# Designing a minibinder for a reaction center cytochrome c subunit

The target was the cytochrome c subunit of a bacterial photosynthetic reaction center.

Target sequence: MSRALRHARWYCPLVLATALAVRTVAAVQSTPQPAPPPPAYDQARALSDLQRAIAGKEELPATEVFKNITQLKGATAGRLLRIMDFGYSRGLGVTCTHCHVAGEWERDDKTTKQTARDMSKMMGTINSELLKKIPNLKSTNPAVNCTTCHRGQTRPAQDLPAAGPGRGQEGR

The starting binder, a 71-residue miniprotein: QENDLIDFVNFFMNSDEETAKEFKRIAKNDPAFFYELMYFMQNGGGDDDDFEMSPEEQRAAEAAKKALLAQ

A model of the two together, with the target as the first chain:
């Protein structure tokens, strides 16, 4: 019943396999292509490198250790670095390179860096002025932060959360 | 009333296992940073932050730390 299938399959593999792969293998395989792209950004290594670079200076004002500090000016170098890690990076689900050029942390090349500054000012206004004016909230100390809207991603979460405790087990 | 900082703490505790372990380790072994993070979570990124919490903010941060370490 399947007469045509047997003959067609055997011809294609033989012609393809033997002609080129064997004789050019070593030269082609070792031939440099255009320089390989640099290694992908390694967040854990970059953070460790920054921690070592500020070792012994963690308690100095961030403005003495880092350049171009426009927010969190009361922070020490150690506090600023840690807020960048937990407050921004993990809160938004991004690496430092979402907002920074790696190794050039002070530069303002990326618009996402300015967006983060503006979002942080909005967050401060919400917390210090707007939420405090709302009566009868369940929280005795209401506050929002990056995770309130972003929930670990750059775009604010748009899906409805699971309703109340125990409803999340329904696979939402 | 609910403490909003507990919800924030639970965000990190419900993320991946390594982040949860690191966050719990920080709360145990680096309380100074834990309280600085709680300040940021309550006050946001102002221009002149001094990281000084009000008594109510301090109580909220202490409650969040206790809730975290009980997990």
């Amino acid at each position: 019943m399947s007469r045509a299938l047997r003959h067609a399959r055997w011809y294609c593999p033989l012609v393809l396999a033997t002609a080129l792969a064997v004789r050019t293998v070593a030269a082609v395989q070792s031939t440099p292509q255009p320089a390989p792209p640099p290694p992908a950004y390694d967040q854990a290594r970059a953070l460790s490198d920054l921690q070592r670079a500020i070792a012994g200076k963690e308690e100095l004002p961030a403005t003495e250790v880092f350049k171009n500090i426009t927010q969190l000016k009361g922070a020490t170098a150690g506090r600023l670095l840690r807020i960048m890690d937990f407050g921004y990076s993990r809160g938004l689900g991004v690496t430092c390179t979402h907002c920074h050029v790696a190794g050039e942390w002070e530069r303002d090349d990326k618009t996402t860096k300015q967006t983060a500054r503006d979002m942080s000012k909005m967050m401060g206004t919400i917390n210090s002025e707007l939420l405090k004016k709302i009566p009868n909230l369940k929280s005795t100390n209401p506050a929002v932060n990056c995770t309130t809207c972003h929930r670990g991603q750059t775009r604010p979460a748009q899906d409805l959360p699971a309703a109340g405790p125990g409803r999340g087990q329904e696979g939402r | 009333q609910e403490n909003d900082l507990i919800d924030f703490v639970n965000f990190f505790m419900n993320s991946d296992e390594e982040t949860a372990k690191e966050f719990k380790r920080i709360a145990k072994n680096d309380p100074a940073f834990f309280y600085e993070l709680m300040y940021f979570m309550q006050n946001g990124g102002g221009d002149d932050d001094d990281f000084e919490m009000s008594p109510e903010e301090q109580r909220a941060a202490e409650a969040a730390k206790k809730a975290l370490l009980a997990q």

The target's site centered on a helix bearing Ile83 and Phe86 among the positive charges of Arg79, Arg82 and Arg90. A loop from Thr70 to Ala75, a helix containing Ser120 and Met123, and the stretch from Leu137 to Gly152 completed it.

All structures and binding changes were computed, not measured. Every mutation was in the binder and was made on the running best, initially the starting design.

## 1. p.Thr19Asp

Predicted binding was much weaker with p.Thr19Asp. The binder's Thr19 had hydrogen-bonded to the target's Arg90. Aspartate might have offered that arginine a salt bridge, but the design could not be placed reliably on the target, leaving no contacts to explain the result.

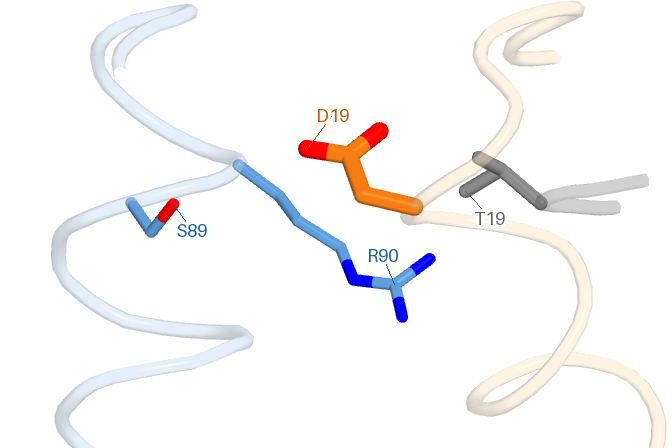
Mutation p.Thr19Asp is overlaid on the earlier pose near target Ser89 and Arg90, with the old side chain gray, the new one orange and target residues blue. Throughout, dashed lines are the polar contacts of just the one model drawn; a bond that most other predictions lack is treated as absent in the text.

## 2. p.Asp4Lys

The mutation p.Asp4Lys was predicted to be damaging. In the binder's first helix, Asp4 had rested against target Pro142 and hydrogen-bonded to the backbone of Ala143. Lysine kept only a packing contact with Ala143, suggesting that its flexible, positive side chain fitted this loop less well.

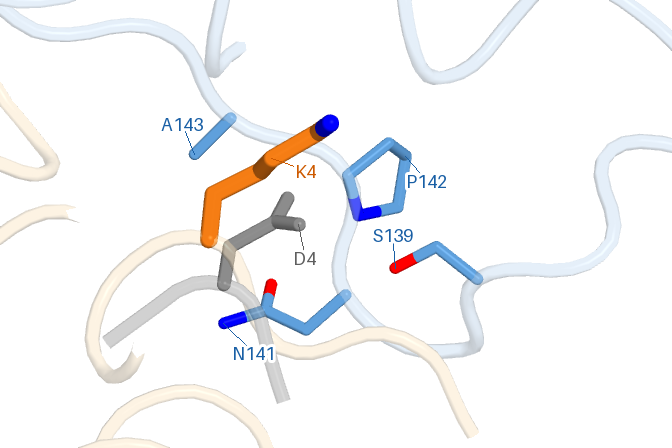
Mutation p.Asp4Lys is shown beside target Ser139, Asn141, Pro142 and Ala143.

## 3. p.Phe11Leu + p.Phe33His + p.Phe40Lys + p.Gln42Ser

Together, p.Phe11Leu + p.Phe33His + p.Phe40Lys + p.Gln42Ser weakened predicted binding greatly, and no dependable complex emerged. Binder Phe40 had lain among target Leu72, Ile83, Gly87, Tyr88 and Met123, largely nonpolar surroundings where a charge would be costly. However, Phe11 had also covered target Thr147 and Arg151, Phe33 had met Arg82 and Phe86, and Gln42 had hydrogen-bonded to Asn141, so the cause could not be isolated.

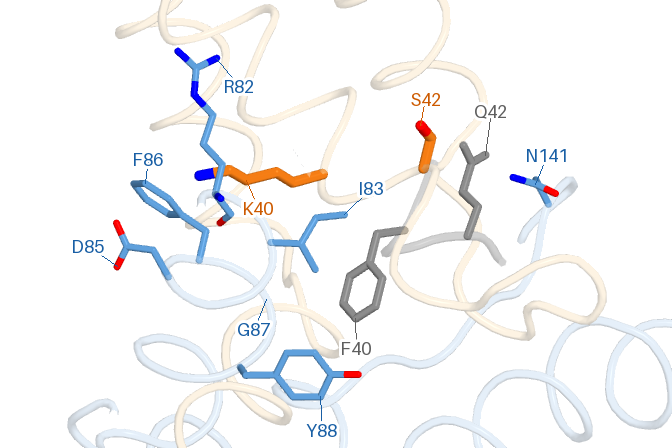
Mutations p.Phe40Lys + p.Gln42Ser are overlaid on the earlier pose near target Ile83, Phe86, Tyr88 and Asn141.

## 4. p.Phe11Tyr + p.Thr19Ala + p.Phe40Asn + p.Glu57Lys

The combination p.Phe11Tyr + p.Thr19Ala + p.Phe40Asn + p.Glu57Lys was predicted to be severely damaging. Its pose was uncertain. Alanine lacked the hydroxyl that binder Thr19 had offered target Arg90, and asparagine was a small, polar substitute for Phe40, both plausible costs. Tyrosine preserved the ring at position 11, while binder Glu57 had only grazed target Asn141.

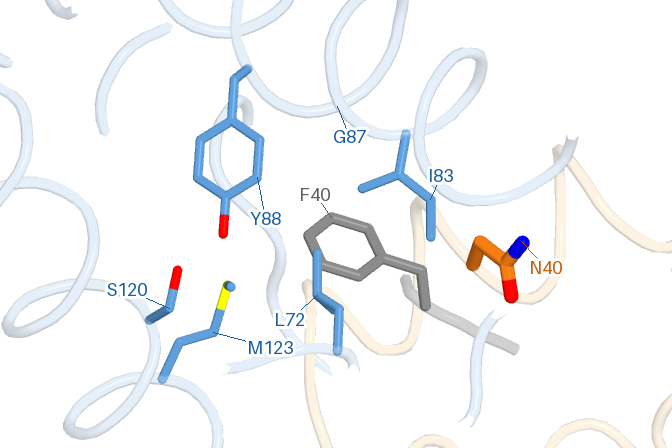
Mutation p.Phe40Asn is shown with target Leu72, Ile83, Tyr88 and Met123.

## 5. p.Phe23Leu + p.Asp47Asn + p.Phe51Leu + p.Glu56Tyr

With p.Phe23Leu + p.Asp47Asn + p.Phe51Leu + p.Glu56Tyr, predicted binding was weaker. Binder Phe23 had touched target Phe86, and Phe51 had covered target Gly74, Ala75 and Ile83, whereas the two acidic residues had been peripheral. Less nonpolar coverage may have contributed, but the modelled arrangement was too uncertain to tell.

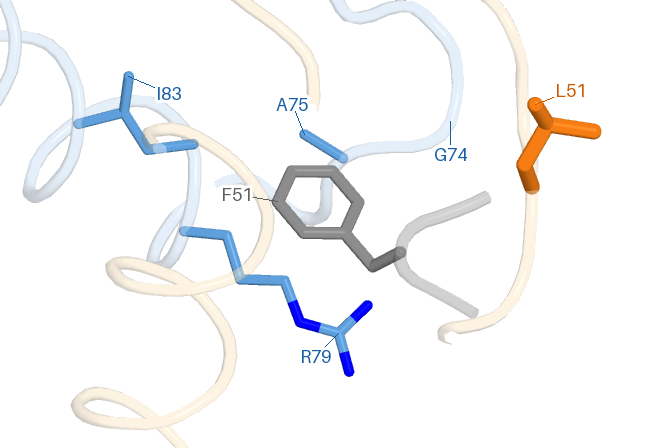
Mutation p.Phe51Leu is overlaid on the earlier pose near target Gly74, Ala75, Arg79 and Ile83.

## 6. p.Asp4Tyr + p.Phe33Leu + p.Gln42Asn + p.Asp49Trp

The set p.Asp4Tyr + p.Phe33Leu + p.Gln42Asn + p.Asp49Trp was predicted to be advantageous and became the running best. In the binder's long loop, Asp49 had touched target Leu72 and formed a backbone hydrogen bond with Gly74. Tryptophan instead spread across Leu72, Gly74, Ala75 and Ile83, a nonpolar patch suited to a broad ring.

Binder Tyr4 lay against target Pro142 and Ala143 without the old hydrogen bond. Leu33 kept target Arg82 but left Phe86, and Asn42 retained the bond to target Asn141 while adding a backbone hydrogen bond with Asn127. Better packing may have outweighed the loss of salt bridges from binder Glu22 and Asp30, though no single mutation could be credited.

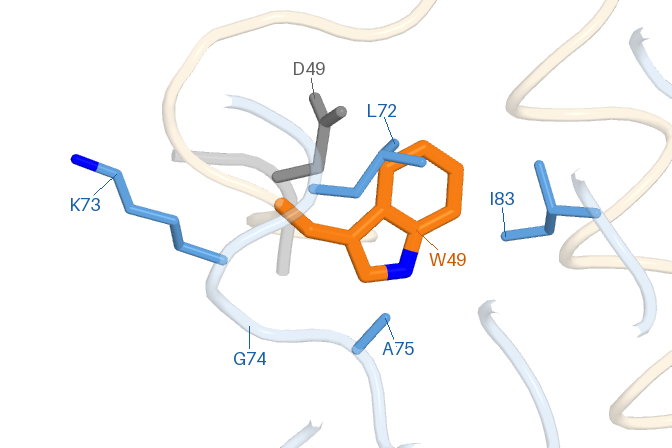
Mutation p.Asp49Trp is shown with target Leu72, Lys73, Gly74, Ala75 and Ile83.

## 7. p.Phe12Tyr

Predicted binding was stronger with p.Phe12Tyr, which was carried forward. The first-helix ring kept its contacts with target Phe86, Arg90 and Gly91, reached Thr147, and gained a hydrogen bond to the backbone of Phe86. The added hydroxyl probably helped by finding a polar partner without sacrificing aromatic packing.

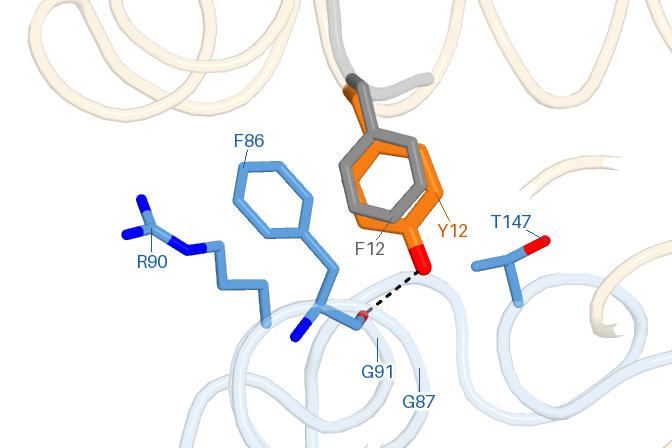
Mutation p.Phe12Tyr is shown among target Phe86, Gly87, Arg90, Gly91 and Thr147.

## 8. p.Arg25Asn + p.Leu33Phe + p.Leu37Ile + p.Asp47Leu

The design carrying p.Arg25Asn + p.Leu33Phe + p.Leu37Ile + p.Asp47Leu had much weaker predicted binding. Binder Leu47 lost the backbone hydrogen bonds that Asp47 had made with target Leu72 and Lys73. Ile37 no longer reached target Ile83, and Phe33 traded target Arg79 for Phe86. These changes apparently outweighed any relief from removing binder Arg25's positive charge near target Arg82.

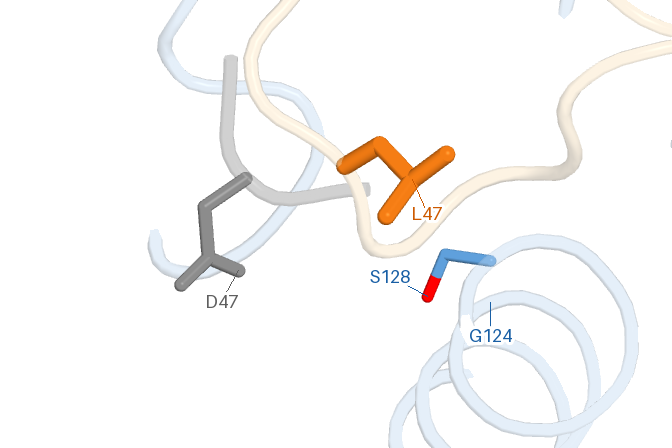
Mutation p.Asp47Leu is shown near target Gly124 and Ser128, with the old binder overlaid on the new pose.

## 9. p.Asn43Ala

On its own, p.Asn43Ala weakened predicted binding. Both side chains only skimmed target Gly124 and Asn127, so local contacts did not explain the change. Farther away, binder Tyr12 lost touch with target Gly91 and Thr147 while Phe11 and Phe40 gained contacts, hinting at an indirect effect.

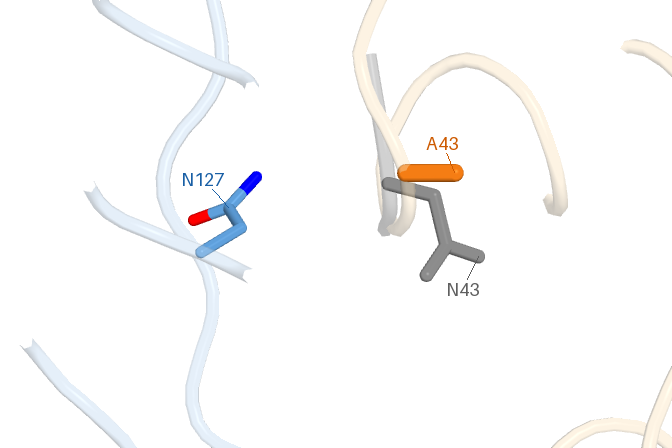
Mutation p.Asn43Ala is shown beside target Asn127.

## 10. p.Tyr12Pro + p.Ile26Val + p.Ala32Val + p.Asp48Glu

Predicted binding fell sharply with p.Tyr12Pro + p.Ile26Val + p.Ala32Val + p.Asp48Glu. Proline, which tends to disrupt helices, kept none of binder Tyr12's contacts, and the shorter Val26 scarcely reached target Phe86. Val32 remained marginal. Binder Glu48 gained a salt bridge with target Lys73, apparently too little to offset the losses around Phe86.

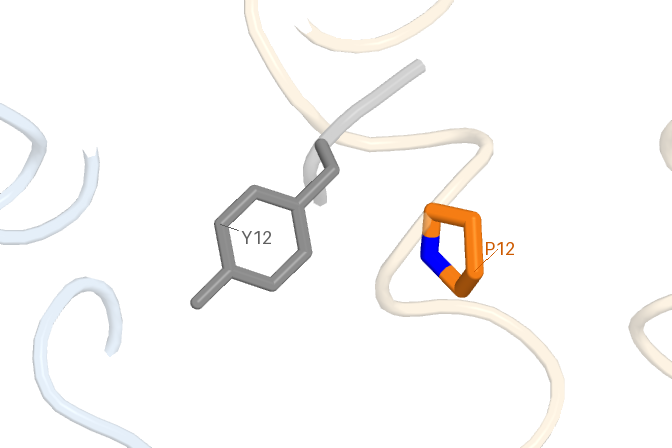
Mutation p.Tyr12Pro is shown with the old binder overlaid on the new pose and no target residue near enough to draw.

## 11. p.Glu2Gln + p.Phe8Asn + p.Glu22Tyr + p.Glu36Asp

The mutations p.Glu2Gln + p.Phe8Asn + p.Glu22Tyr + p.Glu36Asp were predicted to be highly damaging, and no reliable pose was found. Binder Glu2 had met target Lys138 and Ser139, and Phe8 had covered Ala143 and Asn145. Glu22 and Glu36 had formed salt bridges with target Arg82 and Arg79, respectively. Removing a ring and neutralizing or shortening acids beside a basic surface could each have contributed.

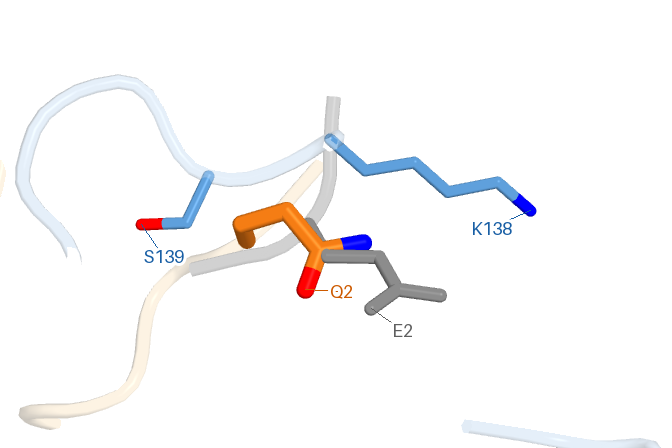
Mutation p.Glu2Gln is shown beside target Lys138 and Ser139.

## 12. p.Phe23Leu + p.Arg25Ser + p.Ala32Ser + p.Gly45Pro

Together, p.Phe23Leu + p.Arg25Ser + p.Ala32Ser + p.Gly45Pro strengthened predicted binding, giving a new running best. Binder Ser25 removed a positive charge near target Arg82, and Ser32 turned a glancing contact with target Arg79 into a hydrogen bond. Where Gly45 had made little contact, proline nestled against target Leu72 and Ser120 and may have stiffened the binder's loop.

Binder Leu23 still touched target Phe86, so that mutation, also present in design 5, could be accommodated. Salt bridges formed from binder Glu22 to target Arg90 and from Asp30 to Arg79. The individual contributions remained unresolved.

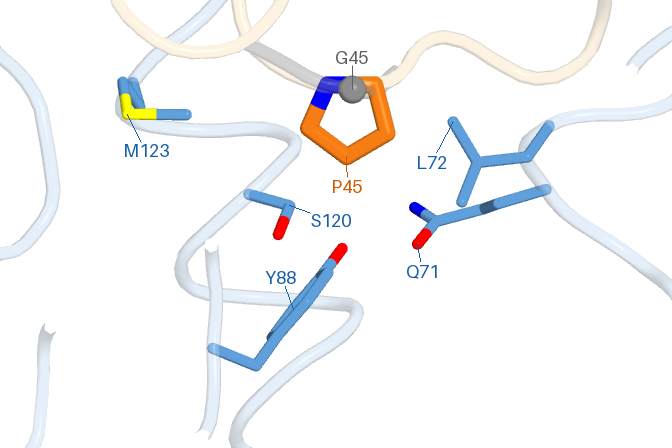
Mutation p.Gly45Pro is shown with target Gln71, Leu72, Tyr88, Ser120 and Met123.

## 13. p.Tyr4Leu + p.Tyr12Ser + p.Leu23His + p.Asp47Ser

For p.Tyr4Leu + p.Tyr12Ser + p.Leu23His + p.Asp47Ser, predicted binding was far weaker, with no trustworthy placement. Serine was probably too short to reproduce binder Tyr12's packing and hydrogen bond at target Phe86, and histidine brought polarity to the same patch. The design also replaced the ring against target Pro142 and the residue whose backbone had paired with Leu72 and Lys73.

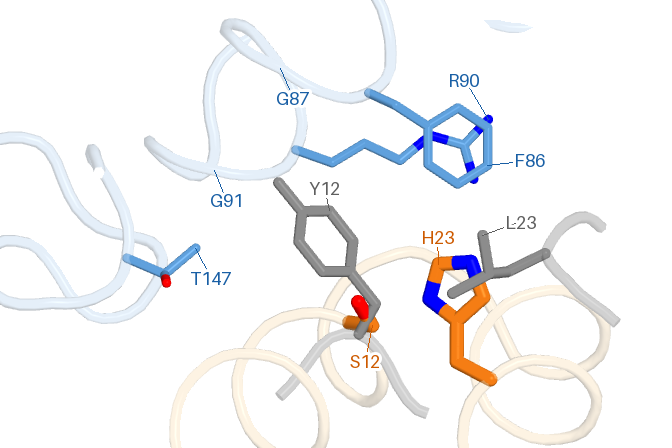
Mutations p.Tyr12Ser + p.Leu23His are overlaid on the earlier pose near target Phe86, Arg90, Gly91 and Thr147.

## 14. p.Glu18Gln + p.Glu22Leu + p.Leu37Arg + p.Glu56Arg

Combining p.Glu18Gln + p.Glu22Leu + p.Leu37Arg + p.Glu56Arg was predicted to be very damaging. The complex could not be modelled with confidence. Arginine put a charge where binder Leu37 had met target Ile83 and Phe86, and Leu22 could not replace the salt bridge to target Arg90. Positions 18 and 56 had made little or no contact, but all the mutations made the binder less negative, possibly a poor match for the target's arginines.

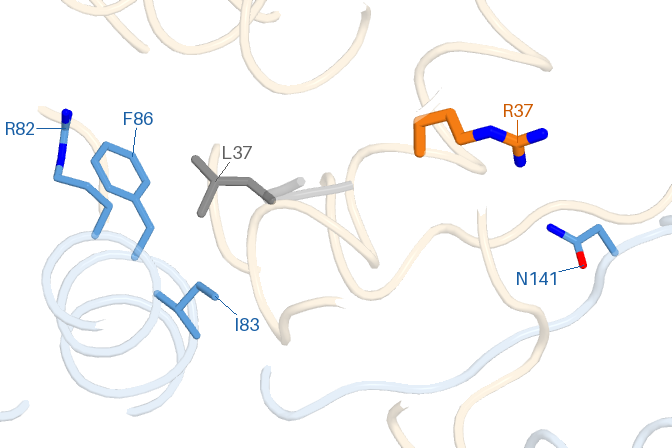
Mutation p.Leu37Arg is overlaid on the earlier pose near target Arg82, Ile83, Phe86 and Asn141.

## 15. p.Glu36Arg + p.Leu37Gln + p.Met41Phe + p.Asp47Glu

Much weaker predicted binding followed p.Glu36Arg + p.Leu37Gln + p.Met41Phe + p.Asp47Glu, and the pose was unresolved. Reversing binder Glu36's charge probably turned attraction to target Arg79 into repulsion, while Gln37 made a nonpolar contact polar. Binder Met41 and Asp47 had formed backbone hydrogen bonds, whose fate was unknown.

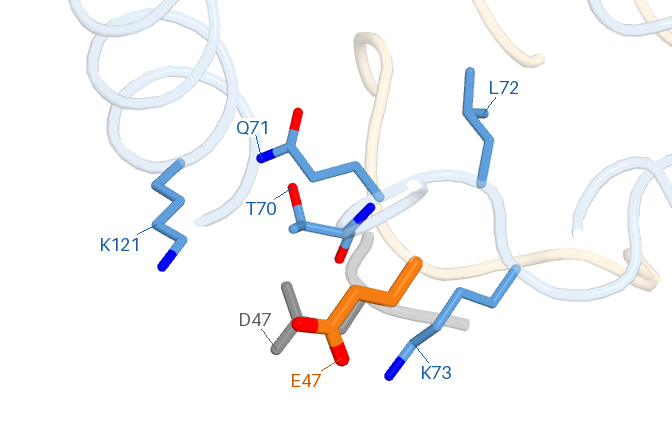
Mutation p.Asp47Glu is overlaid on the earlier pose near target Thr70, Gln71, Leu72, Lys73 and Lys121.

## 16. p.Ser32Gln + p.Glu36Trp + p.Phe40Gln + p.Met41Ser

The set p.Ser32Gln + p.Glu36Trp + p.Phe40Gln + p.Met41Ser greatly weakened predicted binding, and the binder shifted. Its Gln32 still hydrogen-bonded to target Arg79, but Trp36 gave up the salt bridge there to lie against Leu72 and Ile83. Gln40 left target Ile83, Gly87 and Tyr88 for Met123, Asn145 and the Cys146 backbone, and Ser41 lost the bond with Asn145. The new contacts apparently could not replace the third helix's original fit.

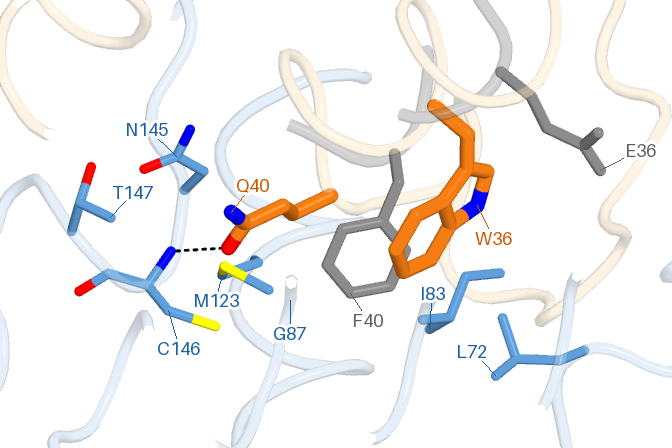
Mutations p.Phe40Gln + p.Glu36Trp are shown with target Leu72, Ile83, Met123, Asn145 and Cys146.

## 17. p.Phe8Tyr + p.Leu33Phe + p.Asn42Ala + p.Trp49Asp

With p.Phe8Tyr + p.Leu33Phe + p.Asn42Ala + p.Trp49Asp, predicted binding was much weaker. Binder Asp49 only brushed target Gly74, abandoning the patch tryptophan had covered, and Ala42 lost the hydrogen bond to target Asn141. Phe33 kept leucine's partners. Tyr8 gained hydrogen bonds to target Thr148 and the Ala143 backbone, which apparently did not compensate.

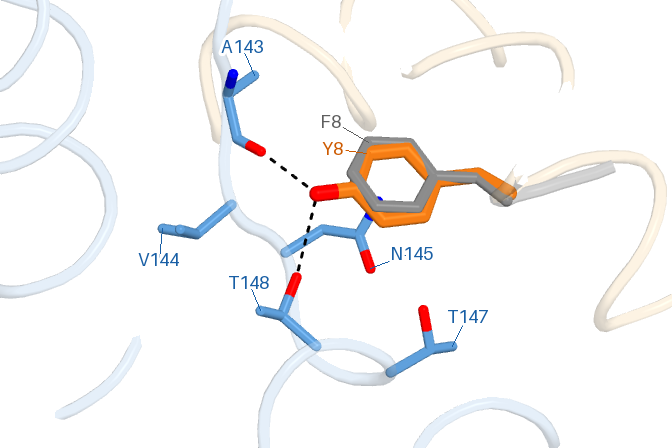
Mutation p.Phe8Tyr is shown with target Ala143, Val144, Asn145, Thr147 and Thr148.

## What the predictions favored

Design 12, which included the mutations from designs 6 and 7, was the best overall. Its modelled interface was confident, and its predicted binding was much stronger than the starting design's.

Final sequence: QENYLIDFVNFYMNSDEETAKELKSIAKNDPSLFYELMYFMNNGPGDDWDFEMSPEEQRAAEAAKKALLAQ

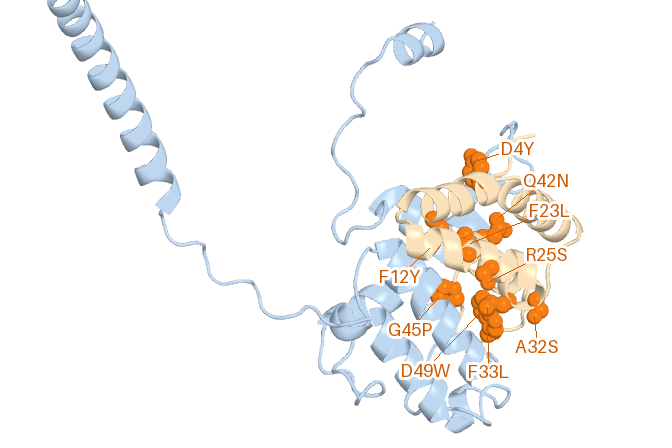
The final complex is shown with the target pale blue, the binder pale orange and side chains that differ from the start as orange spheres.

The predictions favored nonpolar coverage around target Ile83 and Phe86, supplied by binder Leu23, Ile26, Leu37 and Phe40. Tyr12 added a hydrogen bond there and was the only gain isolated by a single mutation. Rings also suited the flanks: binder Trp49 over target Leu72 to Ala75, and Tyr4, Phe8 and Phe11 between target Ser139 and Arg151.

The target's arginines were best matched by acids at binder positions 22, 30 and 36 and hydroxyls at 19 and 32. Binder Asn42 hydrogen-bonded to target Asn141, while Pro45 and the backbone of Gly46 and Asp47 held the target's Leu72 loop.

The predictions disfavored binder Asp19, Lys4 and Ala43 individually. On the less direct evidence of combined mutations, they also argued against polar or charged residues at 37 and 40, losing the rings at 12 and 49, and positive charge facing the target's arginines.